User: The target is the ABC-type transport auxiliary lipoprotein component domain-containing protein from Rhodospirillales, and the binder is an antibody Fv with a heavy chain (HC) and a light chain (LC).
Target sequence: MVMRNTVTAALLLFVLTACTGPAAPPDAFYRIEVAAPAQRLPKPVLPGVLEVNRLTSDGVAAERAVAFARTEGGALAHYKYDFWSEPPGILLQDRLEHYLSESGLAGRVVTPELRVLSDWVLRGKVRRFEQIADRSEVVADLELAVVGARDGRLVLLETYAVRIPAASDRVEDAARAMEKAVNEIFARFLADLARASASIPLR
Starting HC and LC sequences: VH: EVKLVESGGGLVKPGGSLKLSCTASGINFAKHRYSWVRQIPEKRLEWVASINIAGNTFYPDSVKGRFTISRDNVRNILYLQMSSLRSEDTALYYCARGFNLDYWGQGTLVTVSS VL: DIVMTQAAFSNPVTLGTSASISCRSTKSVVDSYGLNYLYWYLQKPGQSPQLLIYQNPNRASGVPDRFSSSGSGTDFTLRISRVEAEDVGVYYCAQNLTDLLTFGGGTKLEIK

Folding the sequences together gives this model.
Amino acid sequence: MVMRNTVTAALLLFVLTACTGPAAPPDAFYRIEVAAPAQRLPKPVLPGVLEVNRLTSDGVAAERAVAFARTEGGALAHYKYDFWSEPPGILLQDRLEHYLSESGLAGRVVTPELRVLSDWVLRGKVRRFEQIADRSEVVADLELAVVGARDGRLVLLETYAVRIPAASDRVEDAARAMEKAVNEIFARFLADLARASASIPLR
Amino acid sequence: EVKLVESGGGLVKPGGSLKLSCTASGINFAKHRYSWVRQIPEKRLEWVASINIAGNTFYPDSVKGRFTISRDNVRNILYLQMSSLRSEDTALYYCARGFNLDYWGQGTLVTVSS
Amino acid sequence: DIVMTQAAFSNPVTLGTSASISCRSTKSVVDSYGLNYLYWYLQKPGQSPQLLIYQNPNRASGVPDRFSSSGSGTDFTLRISRVEAEDVGVYYCAQNLTDLLTFGGGTKLEIK
């Protein structure tokens, strides 16, 4: 009498089941949309060409992956599957160029890639651009400056720090809150720049 | 689908102890703050414990020293260890997710009586 | 301790009309950044509480725009325009300024 062993088939099925763990979630890419300025300026307060440079960032904020801290003041990390549509410095440059173009602030708004001679240069630094997960909040902290392109004359240098609540600690809700933060910063910056430009005599 | 399910409620005598569990599914458990909130039937809500993402815990004076909130991020379970129970601890106990309490379980009933 | 105070009942309302629910805190619930740590929750009959408003005046996901919340650091109002039958329940305000969460006593909304 010959006994047949079927343990091998059962073992293979068990191994295949063990190796098929949960699938990784798909990558999510978040856009930031900026509303048009509330009003168009009747005439430019920065006549000529304004060049909007890419905003520089400290290492963690330089990456496309969404940055977060578990708690306020905690270590920064990145989400594995959640990204901004572009790195924050590029994303904010693009949105700011468009926003300022629609505002009528300058005669023309360009980026450096167009290689147009500029009269004014906008520079910026992304100091914070992160979710505070435990509090379901986001922080955006941007330093923005406008200077004369040839003489370096300072028109405006300001830091804009906002903290915006999100509906939950989910990354999608953090992205919507960050969109509100960017919209608020751009509106404040435009108002400040318009005032600073109007009150400083041209050479 | 997010799901929070409380368990471990029941009848207990004054001075006794009870450990509640809240099992989470459909979410990344370790990435969230959690709270326990209790409700005496047809009465107000009362917060009793929170644990943040870093593991720091918070309690009102009414339960401090008697209740301990904890979390097992490997097994995706939130706990409430209750001791020195009093009749006024009789309530429906909810677990809730996040700083905003944006998702609540169905609750588990704790009855403290002789 | 920040005590949150609500009236236990609102006046019964006719469907399609507006309702207002008040909440008062003993201290400001606004932090040094200007964030308003006031919340509103609805508990429908036989259900768990659900978030309506987070950090005043923000509506939670899926909450209709006929719900709105306004107020200062200590006095807050939840307004419900065009009340529907599904709006019946108890409305709780809450604050979480200092990680020591406190709820109001709840205000029951009734339909005539």
No measured binding data stand behind anything said here: the structures and the effects of mutations are all computed predictions. Numbering residues sequentially along each chain, what does the first step, HC D102I + LC S61E, do to the starting design?

Reply: HC D102, in CDR-H3, sits close to target D169, so two negative charges face each other. LC S61, in CDR-L2, makes no lasting contact with the target. Together the mutations are computed to be favorable, and both are carried forward into the parent sequence. HC I102 now packs against target S168, and nearby HC R97 forms a salt bridge with target D169. Relief of the charge repulsion at D169 is a likely reason. LC E61 lies near target D173, another pairing of like charges, so it has no obvious benefit, but the two mutations were not separated.

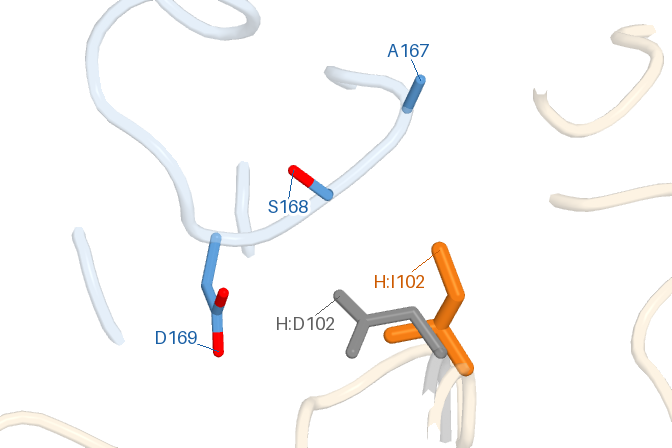
HC D102I near target A167, S168 and D169, with the old side chain in gray, the new one in orange and the target's residues in blue. Here and below, any dashes link polar atoms that lie close in one sampled model; some don't hold up in repeat predictions, and the text doesn't count them.

User: Next is HC F99E. Target R135 is right there, so could a negative charge pair with it?

Reply: HC F99, also in CDR-H3, lays its aromatic ring against target R135. Swapping it for glutamate keeps a side chain of moderate size but trades a greasy surface for a charged one. The mutation is predicted to weaken binding severely, and the parent sequence stays as it was. The model no longer places the binder reliably, so no new contacts can be read from it. The opposite charge evidently doesn't make up for the change; the loss of hydrophobic, aromatic surface is the probable cause.

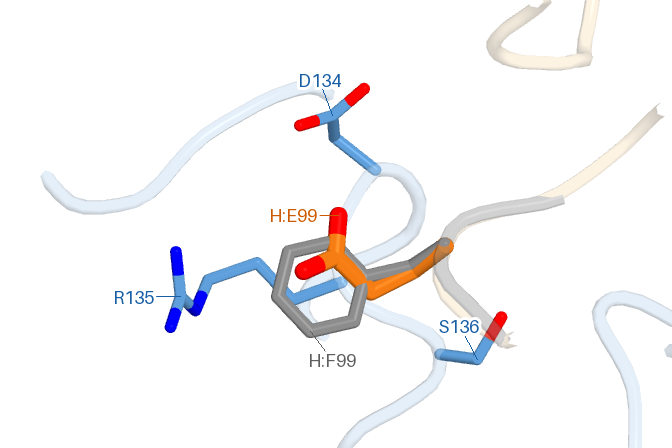
HC F99E laid onto the earlier design's pose, beside target D134, R135 and S136.

User: What about HC Y103A + LC Y54F in the same step?

Reply: HC Y103 only grazes target D169 and R170 at the edge of CDR-H3. LC Y54, a framework residue, does more: it packs on target P165, A166 and A167, and its side chain hydrogen-bonds to the backbone of A167. The pair is computed to be unfavorable, so neither mutation is kept. HC A103 loses what little contact there was. LC F54 keeps the packing but, without a hydroxyl, gives up the hydrogen bond. Either loss could matter, and this step alone can't say which does.

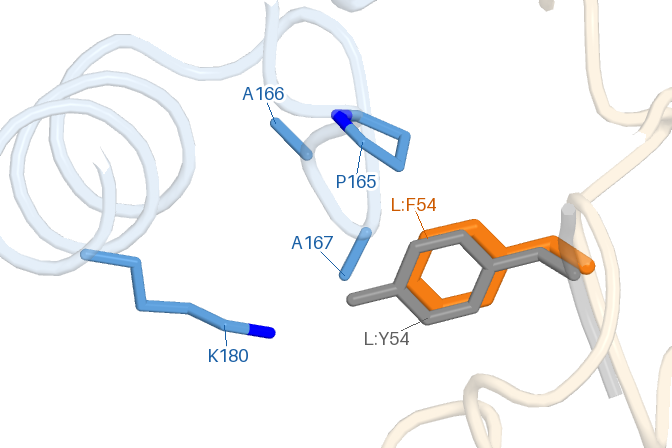
LC Y54F beside target P165, A166, A167 and K180.

User: Now LC Y37W. Is one large aromatic residue as good as another there?

Reply: LC Y37 is in CDR-L1, where it packs on target R135 and hydrogen-bonds to R135 and E137. Tryptophan would keep an aromatic ring but add bulk and remove the hydroxyl. Binding is predicted to weaken greatly, and the parent sequence is unchanged. With W37 the model gives no dependable placement, so the new contacts are unknown. The likely problem is that this polar spot needs tyrosine's hydroxyl, its size, or both.

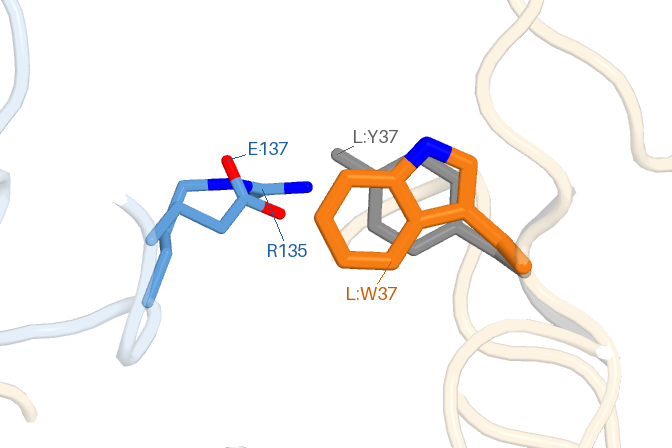
LC Y37W laid onto the earlier design's pose, beside target R135 and E137.

User: And LC Y37R + LC L97F, which puts a positive charge at position 37 instead?

Reply: Y37 has the same role as before, while LC L97, in CDR-L3, just brushes target R135. An arginine at 37 could in principle pair with target E137, but it would also sit near R135. The combination is computed to be strongly unfavorable and is dropped. Again the binder has no trustworthy position in the model. Repulsion between R37 and target R135 may contribute, though the share due to L97F can't be told apart.

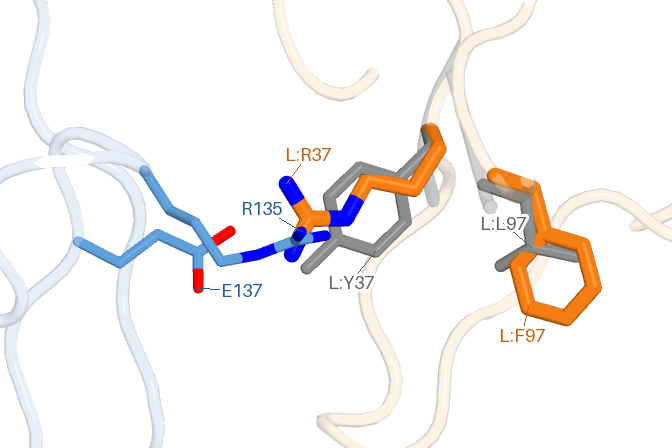
LC Y37R + LC L97F laid onto the earlier design's pose, beside target R135 and E137.

User: Next, LC Q55V. It would remove a polar group beside target E137.

Reply: LC Q55, in CDR-L2, hydrogen-bonds to target E137 and packs on P165. Valine can keep only the packing. Even so, the mutation is predicted to strengthen binding, and V55 joins the parent sequence. It still packs on target P165. The model also loses the salt bridges from HC R97 to target D169 and from LC D99 to target R135, so the listed contacts don't explain the gain. A hydrophobic side chain suiting the proline surface is a plausible but partial reason.

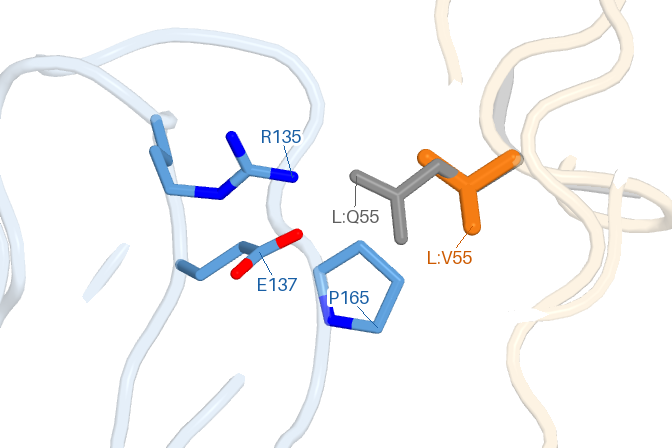
LC Q55V beside target R135, E137 and P165.

User: With V55 in place, what does LC Y54F do on its own?

Reply: LC Y54 still packs on target P165, A166 and A167, with its hydroxyl hydrogen-bonded to the backbone of A167. Losing that hydroxyl is computed to be close to neutral, and the parent sequence keeps Y54. F54 holds the same packing without the hydrogen bond, which suggests that the ring matters more here than the hydroxyl. It also hints that Y103A caused most of the predicted loss when the two were combined, although that step had Q55 rather than V55.

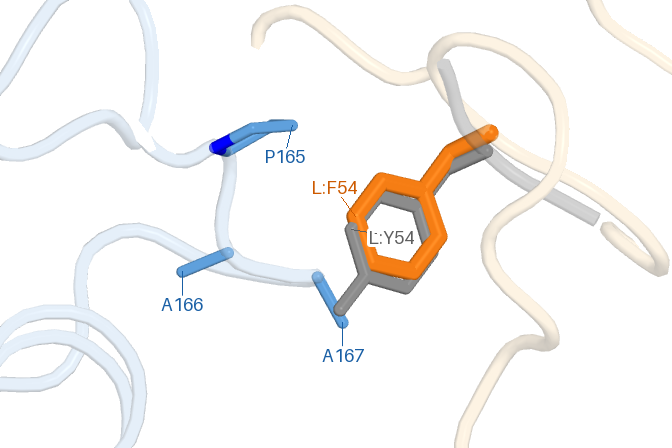
LC Y54F beside target P165, A166 and A167.

User: Then HC R33K, which keeps the positive charge?

Reply: HC R33, in CDR-H1, packs on target D134 and forms a salt bridge with it. Lysine has the same charge but a smaller, differently shaped end group. The mutation is predicted to weaken binding, so R33 stays. K33 makes only slight contact with target D134. Charge alone seems not to be enough; arginine's larger charged group probably holds the aspartate better.

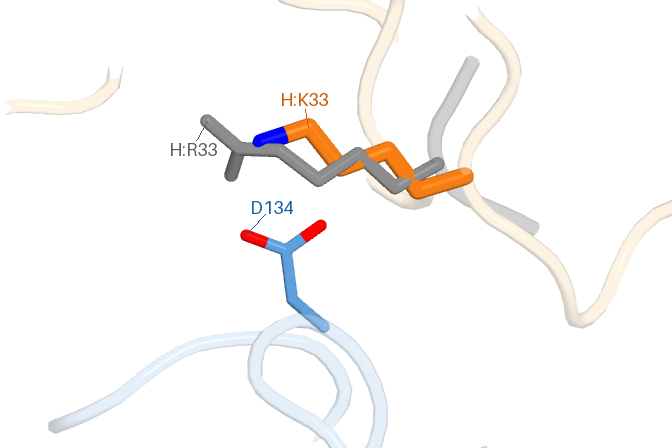
HC R33K beside target D134.

User: What happens with HC N100R, a much longer side chain in CDR-H3?

Reply: The side chain of HC N100 hydrogen-bonds to the backbone of target A166 and A167. Replacing it with arginine is computed to be favorable, and R100 enters the parent sequence. Its side chain now hydrogen-bonds to the backbone of target S136 and A166, while LC Y33 gains packing on target A161 and V162. There are losses too: HC N52 leaves D134, LC Y37 drops its hydrogen bond to R135, and LC Y54 no longer packs on A166. The longer side chain's reach to S136 is a reasonable explanation for the gain.

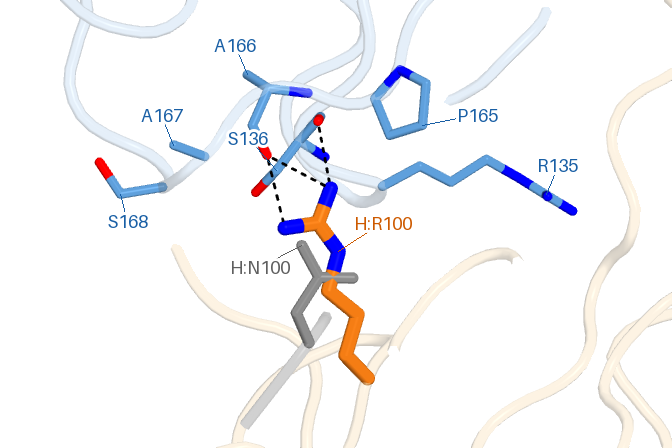
HC N100R among target R135, S136, P165, A166, A167 and S168.

User: On that new parent sequence, how does HC R97I + LC Y37P fare?

Reply: In this parent's model, HC R97 forms a salt bridge with target D169, and LC Y37 packs on and hydrogen-bonds to target E137. Both replacements are uncharged and unable to repeat those polar contacts. Binding is predicted to weaken drastically, and both mutations are discarded. Neither I97 nor P37 holds a lasting contact with the target, and the whole binder shifts in the model. Loss of the polar contacts fits the result, but the step doesn't divide the blame.

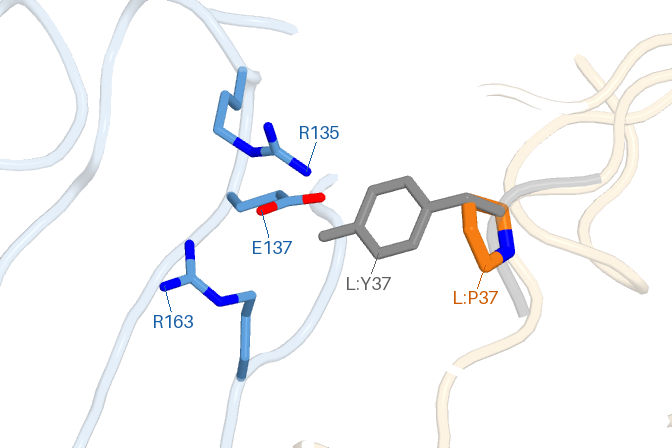
LC Y37P beside target R135, E137 and R163.

User: HC R33N is next. Could a smaller polar residue still satisfy D134?

Reply: R33 packs on target D134 and carries the salt bridge to it. Asparagine can hydrogen-bond but has no charge. The mutation is computed to be highly unfavorable, and R33 remains. N33 does hydrogen-bond to D134, HC N52 packs on and hydrogen-bonds to D134, and the R100 side chain reaches the backbone of target R135. Meanwhile HC I53 loses its packing on A133 and D134 and its backbone hydrogen bond to D134. The new hydrogen bonds apparently don't replace a positive charge facing the aspartate.

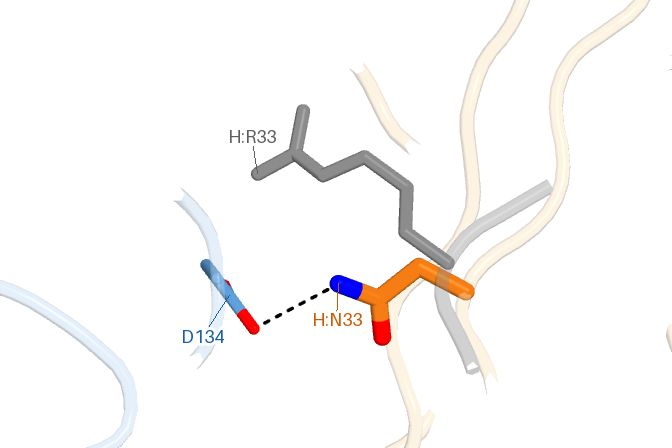
HC R33N beside target D134, with the old binder laid onto the new pose.

User: Does HC R33K look any different now that R100 is present?

Reply: The old contacts are the same: R33 packs on target D134 and pairs with its charge. Lysine is again predicted to weaken binding, and the parent sequence does not change. This time K33 finds no stable contact at all, and HC I53 loses its backbone hydrogen bond to D134. LC Y37 regains a hydrogen bond to target R135, which evidently isn't enough. The result in both backgrounds supports the view that arginine's shape matters as well as its charge.

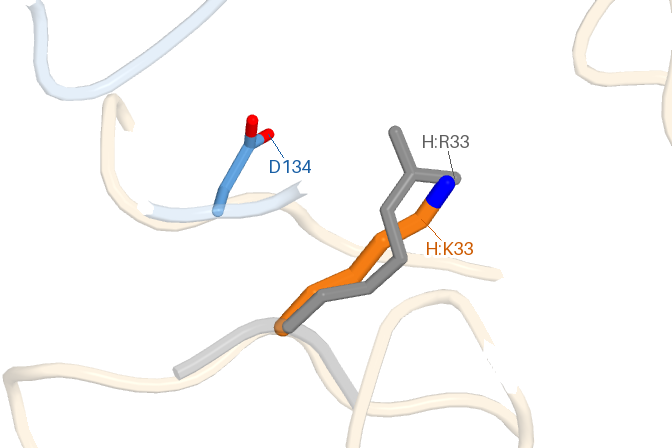
HC R33K beside target D134 in the parent sequence carrying HC R100.

User: Now HC F99I + LC Y33L, which trades two aromatic rings for aliphatic side chains.

Reply: HC F99 packs on target R135. LC Y33, in CDR-L1, hydrogen-bonds to target R128 and packs on A161, V162 and R163. The double mutation is computed to be unfavorable, so both aromatic residues stay. I99 still packs on R135, but L33 retains only A161 and R163, losing V162 and the hydrogen bond to R128. LC D31 gains a salt bridge with target R163. The loss of Y33's hydroxyl and broad ring may be responsible, though a contribution from F99I can't be excluded.

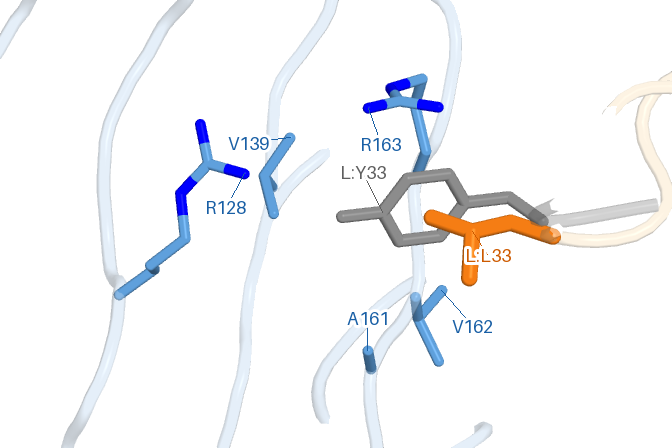
LC Y33L among target R128, V139, A161, V162 and R163.

User: What about the opposite kind of change, LC L35Y?

Reply: LC L35, also in CDR-L1, is a purely hydrophobic contact, packing on target R163 and P165. Tyrosine is predicted to weaken binding severely, and L35 is retained. On paper the contacts look richer: Y35 packs on the same residues, and its side chain hydrogen-bonds to the backbone of R163. They therefore don't explain the result. Crowding by the larger ring is possible, but that is only a guess.

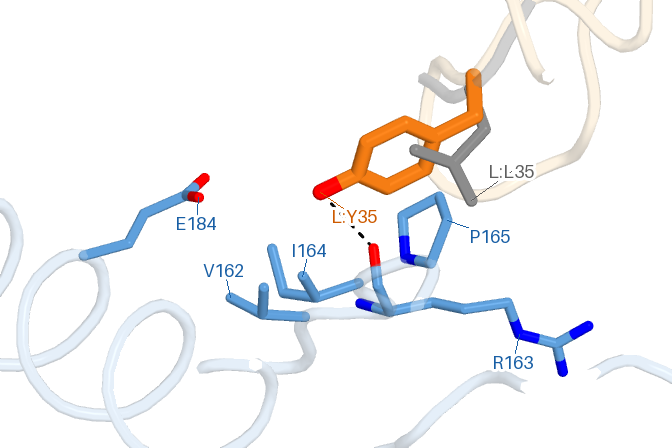
LC L35Y among target V162, R163, I164, P165 and E184.

User: Next, HC R33H + HC R100L.

Reply: R33 holds target D134 through charge and packing, while the R100 side chain hydrogen-bonds to the backbone of target S136 and A166. The pair is computed to be very unfavorable, and both arginines are kept. The model offers no reliable placement, so contacts for H33 and L100 can't be described. Histidine is a weaker source of positive charge and leucine can't make R100's hydrogen bonds; either could contribute.

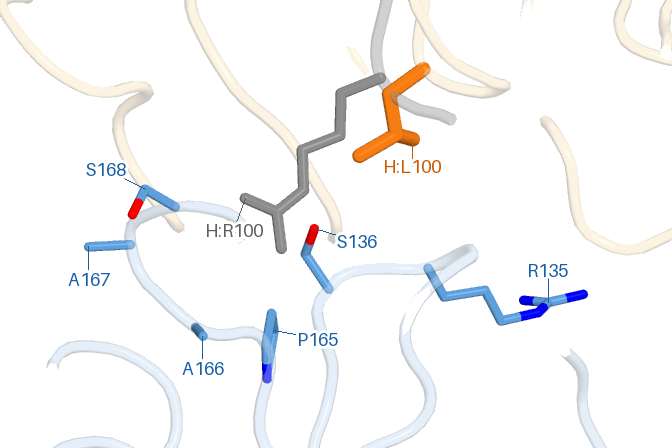
HC R100L laid onto the earlier design's pose, among target R135, S136, P165, A166, A167 and S168.

User: And HC R100L with a different partner, HC R100L + LC D31W?

Reply: R100 makes the same backbone-directed hydrogen bonds, and LC D31 merely skims target R163. Together these mutations are predicted to weaken binding, and neither is adopted. L100 lightly touches target A166, A167 and S168, and W31 settles against nothing. Some packing appears elsewhere: HC N52 on D134, HC I102 on S168 and LC Y54 on A166. Losing R100's hydrogen bonds is the likelier cause, but D31W isn't isolated.

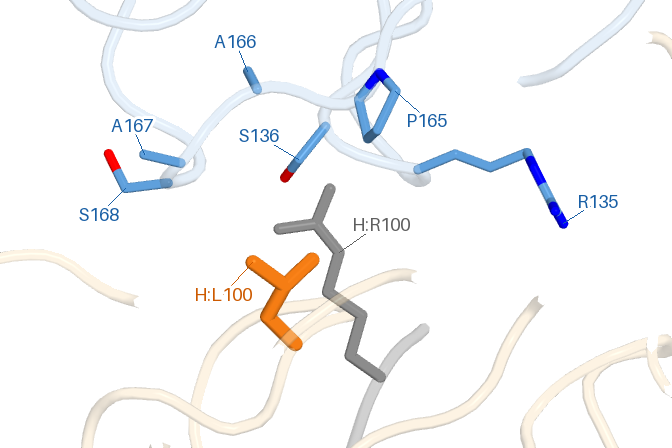
HC R100L among target R135, S136, P165, A166, A167 and S168.

User: How about HC I53K + HC F99N?

Reply: HC I53, in CDR-H2, packs on target R70, A133 and D134, and its backbone hydrogen-bonds to D134. F99 packs on R135. The combination is computed to be strongly unfavorable, leaving the parent sequence intact. K53 and N99 still pack on the same target residues, but the backbone hydrogen bond at 53 disappears, as do HC H32's hydrogen bond to D169 and LC Y54's packing on P165. A lysine near target R70 adds like charge, and asparagine gives up F99's hydrophobic ring; their shares are unknown.

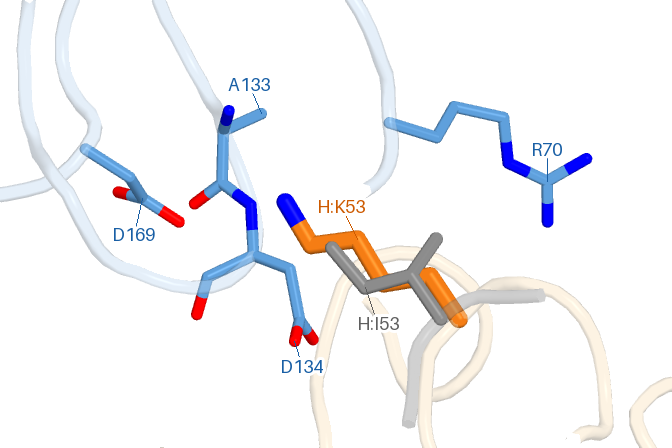
HC I53K among target R70, A133, D134 and D169.

User: Which sequence is best overall, then?

Reply: It is the parent sequence carrying HC D102I, HC N100R, LC Q55V and LC S61E, and its binding is predicted to be much stronger than the starting design's.
Final HC and LC sequences: VH: EVKLVESGGGLVKPGGSLKLSCTASGINFAKHRYSWVRQIPEKRLEWVASINIAGNTFYPDSVKGRFTISRDNVRNILYLQMSSLRSEDTALYYCARGFRLIYWGQGTLVTVSS VL: DIVMTQAAFSNPVTLGTSASISCRSTKSVVDSYGLNYLYWYLQKPGQSPQLLIYVNPNRAEGVPDRFSSSGSGTDFTLRISRVEAEDVGVYYCAQNLTDLLTFGGGTKLEIK

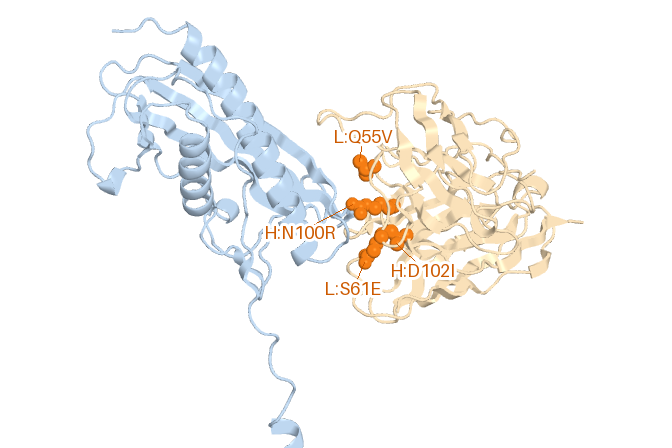
The whole final complex, with the target in pale blue, the binder in pale orange and the side chains that differ from the start as orange spheres.

User: What does this target want from a binder?

Reply: The predictions favor charge matching around a hydrophobic core. At HC 33, facing target D134, they favor arginine: lysine and asparagine each do worse alone. At HC 100, a long side chain able to hydrogen-bond to the target's backbone near S136 and A166 looks best, and leucine fares poorly in both combinations tried. Near target D169, avoid negative charge; HC R97 is a sensible partner to keep, though it was only tested alongside a change at LC Y37.

At HC 99, over target R135, an aromatic, hydrophobic residue is favored. Glutamate alone is predicted to be very damaging, while isoleucine and asparagine were tried only with other mutations. Keep HC I53 hydrophobic, with the same caution.

On the light chain, Y37 should stay a tyrosine near R135 and E137, since tryptophan alone fails badly in the predictions. L35 is best left as a compact hydrophobic residue against R163 and P165. Valine suits position 55 beside P165, and position 54 needs an aromatic ring more than a hydroxyl. Y33 is worth keeping for A161, V162 and R128, although its replacement was never tested alone.

The broader lesson is that a new contact is no guarantee of a gain: L35Y and R33N both add hydrogen bonds, yet both are predicted to bind much more weakly.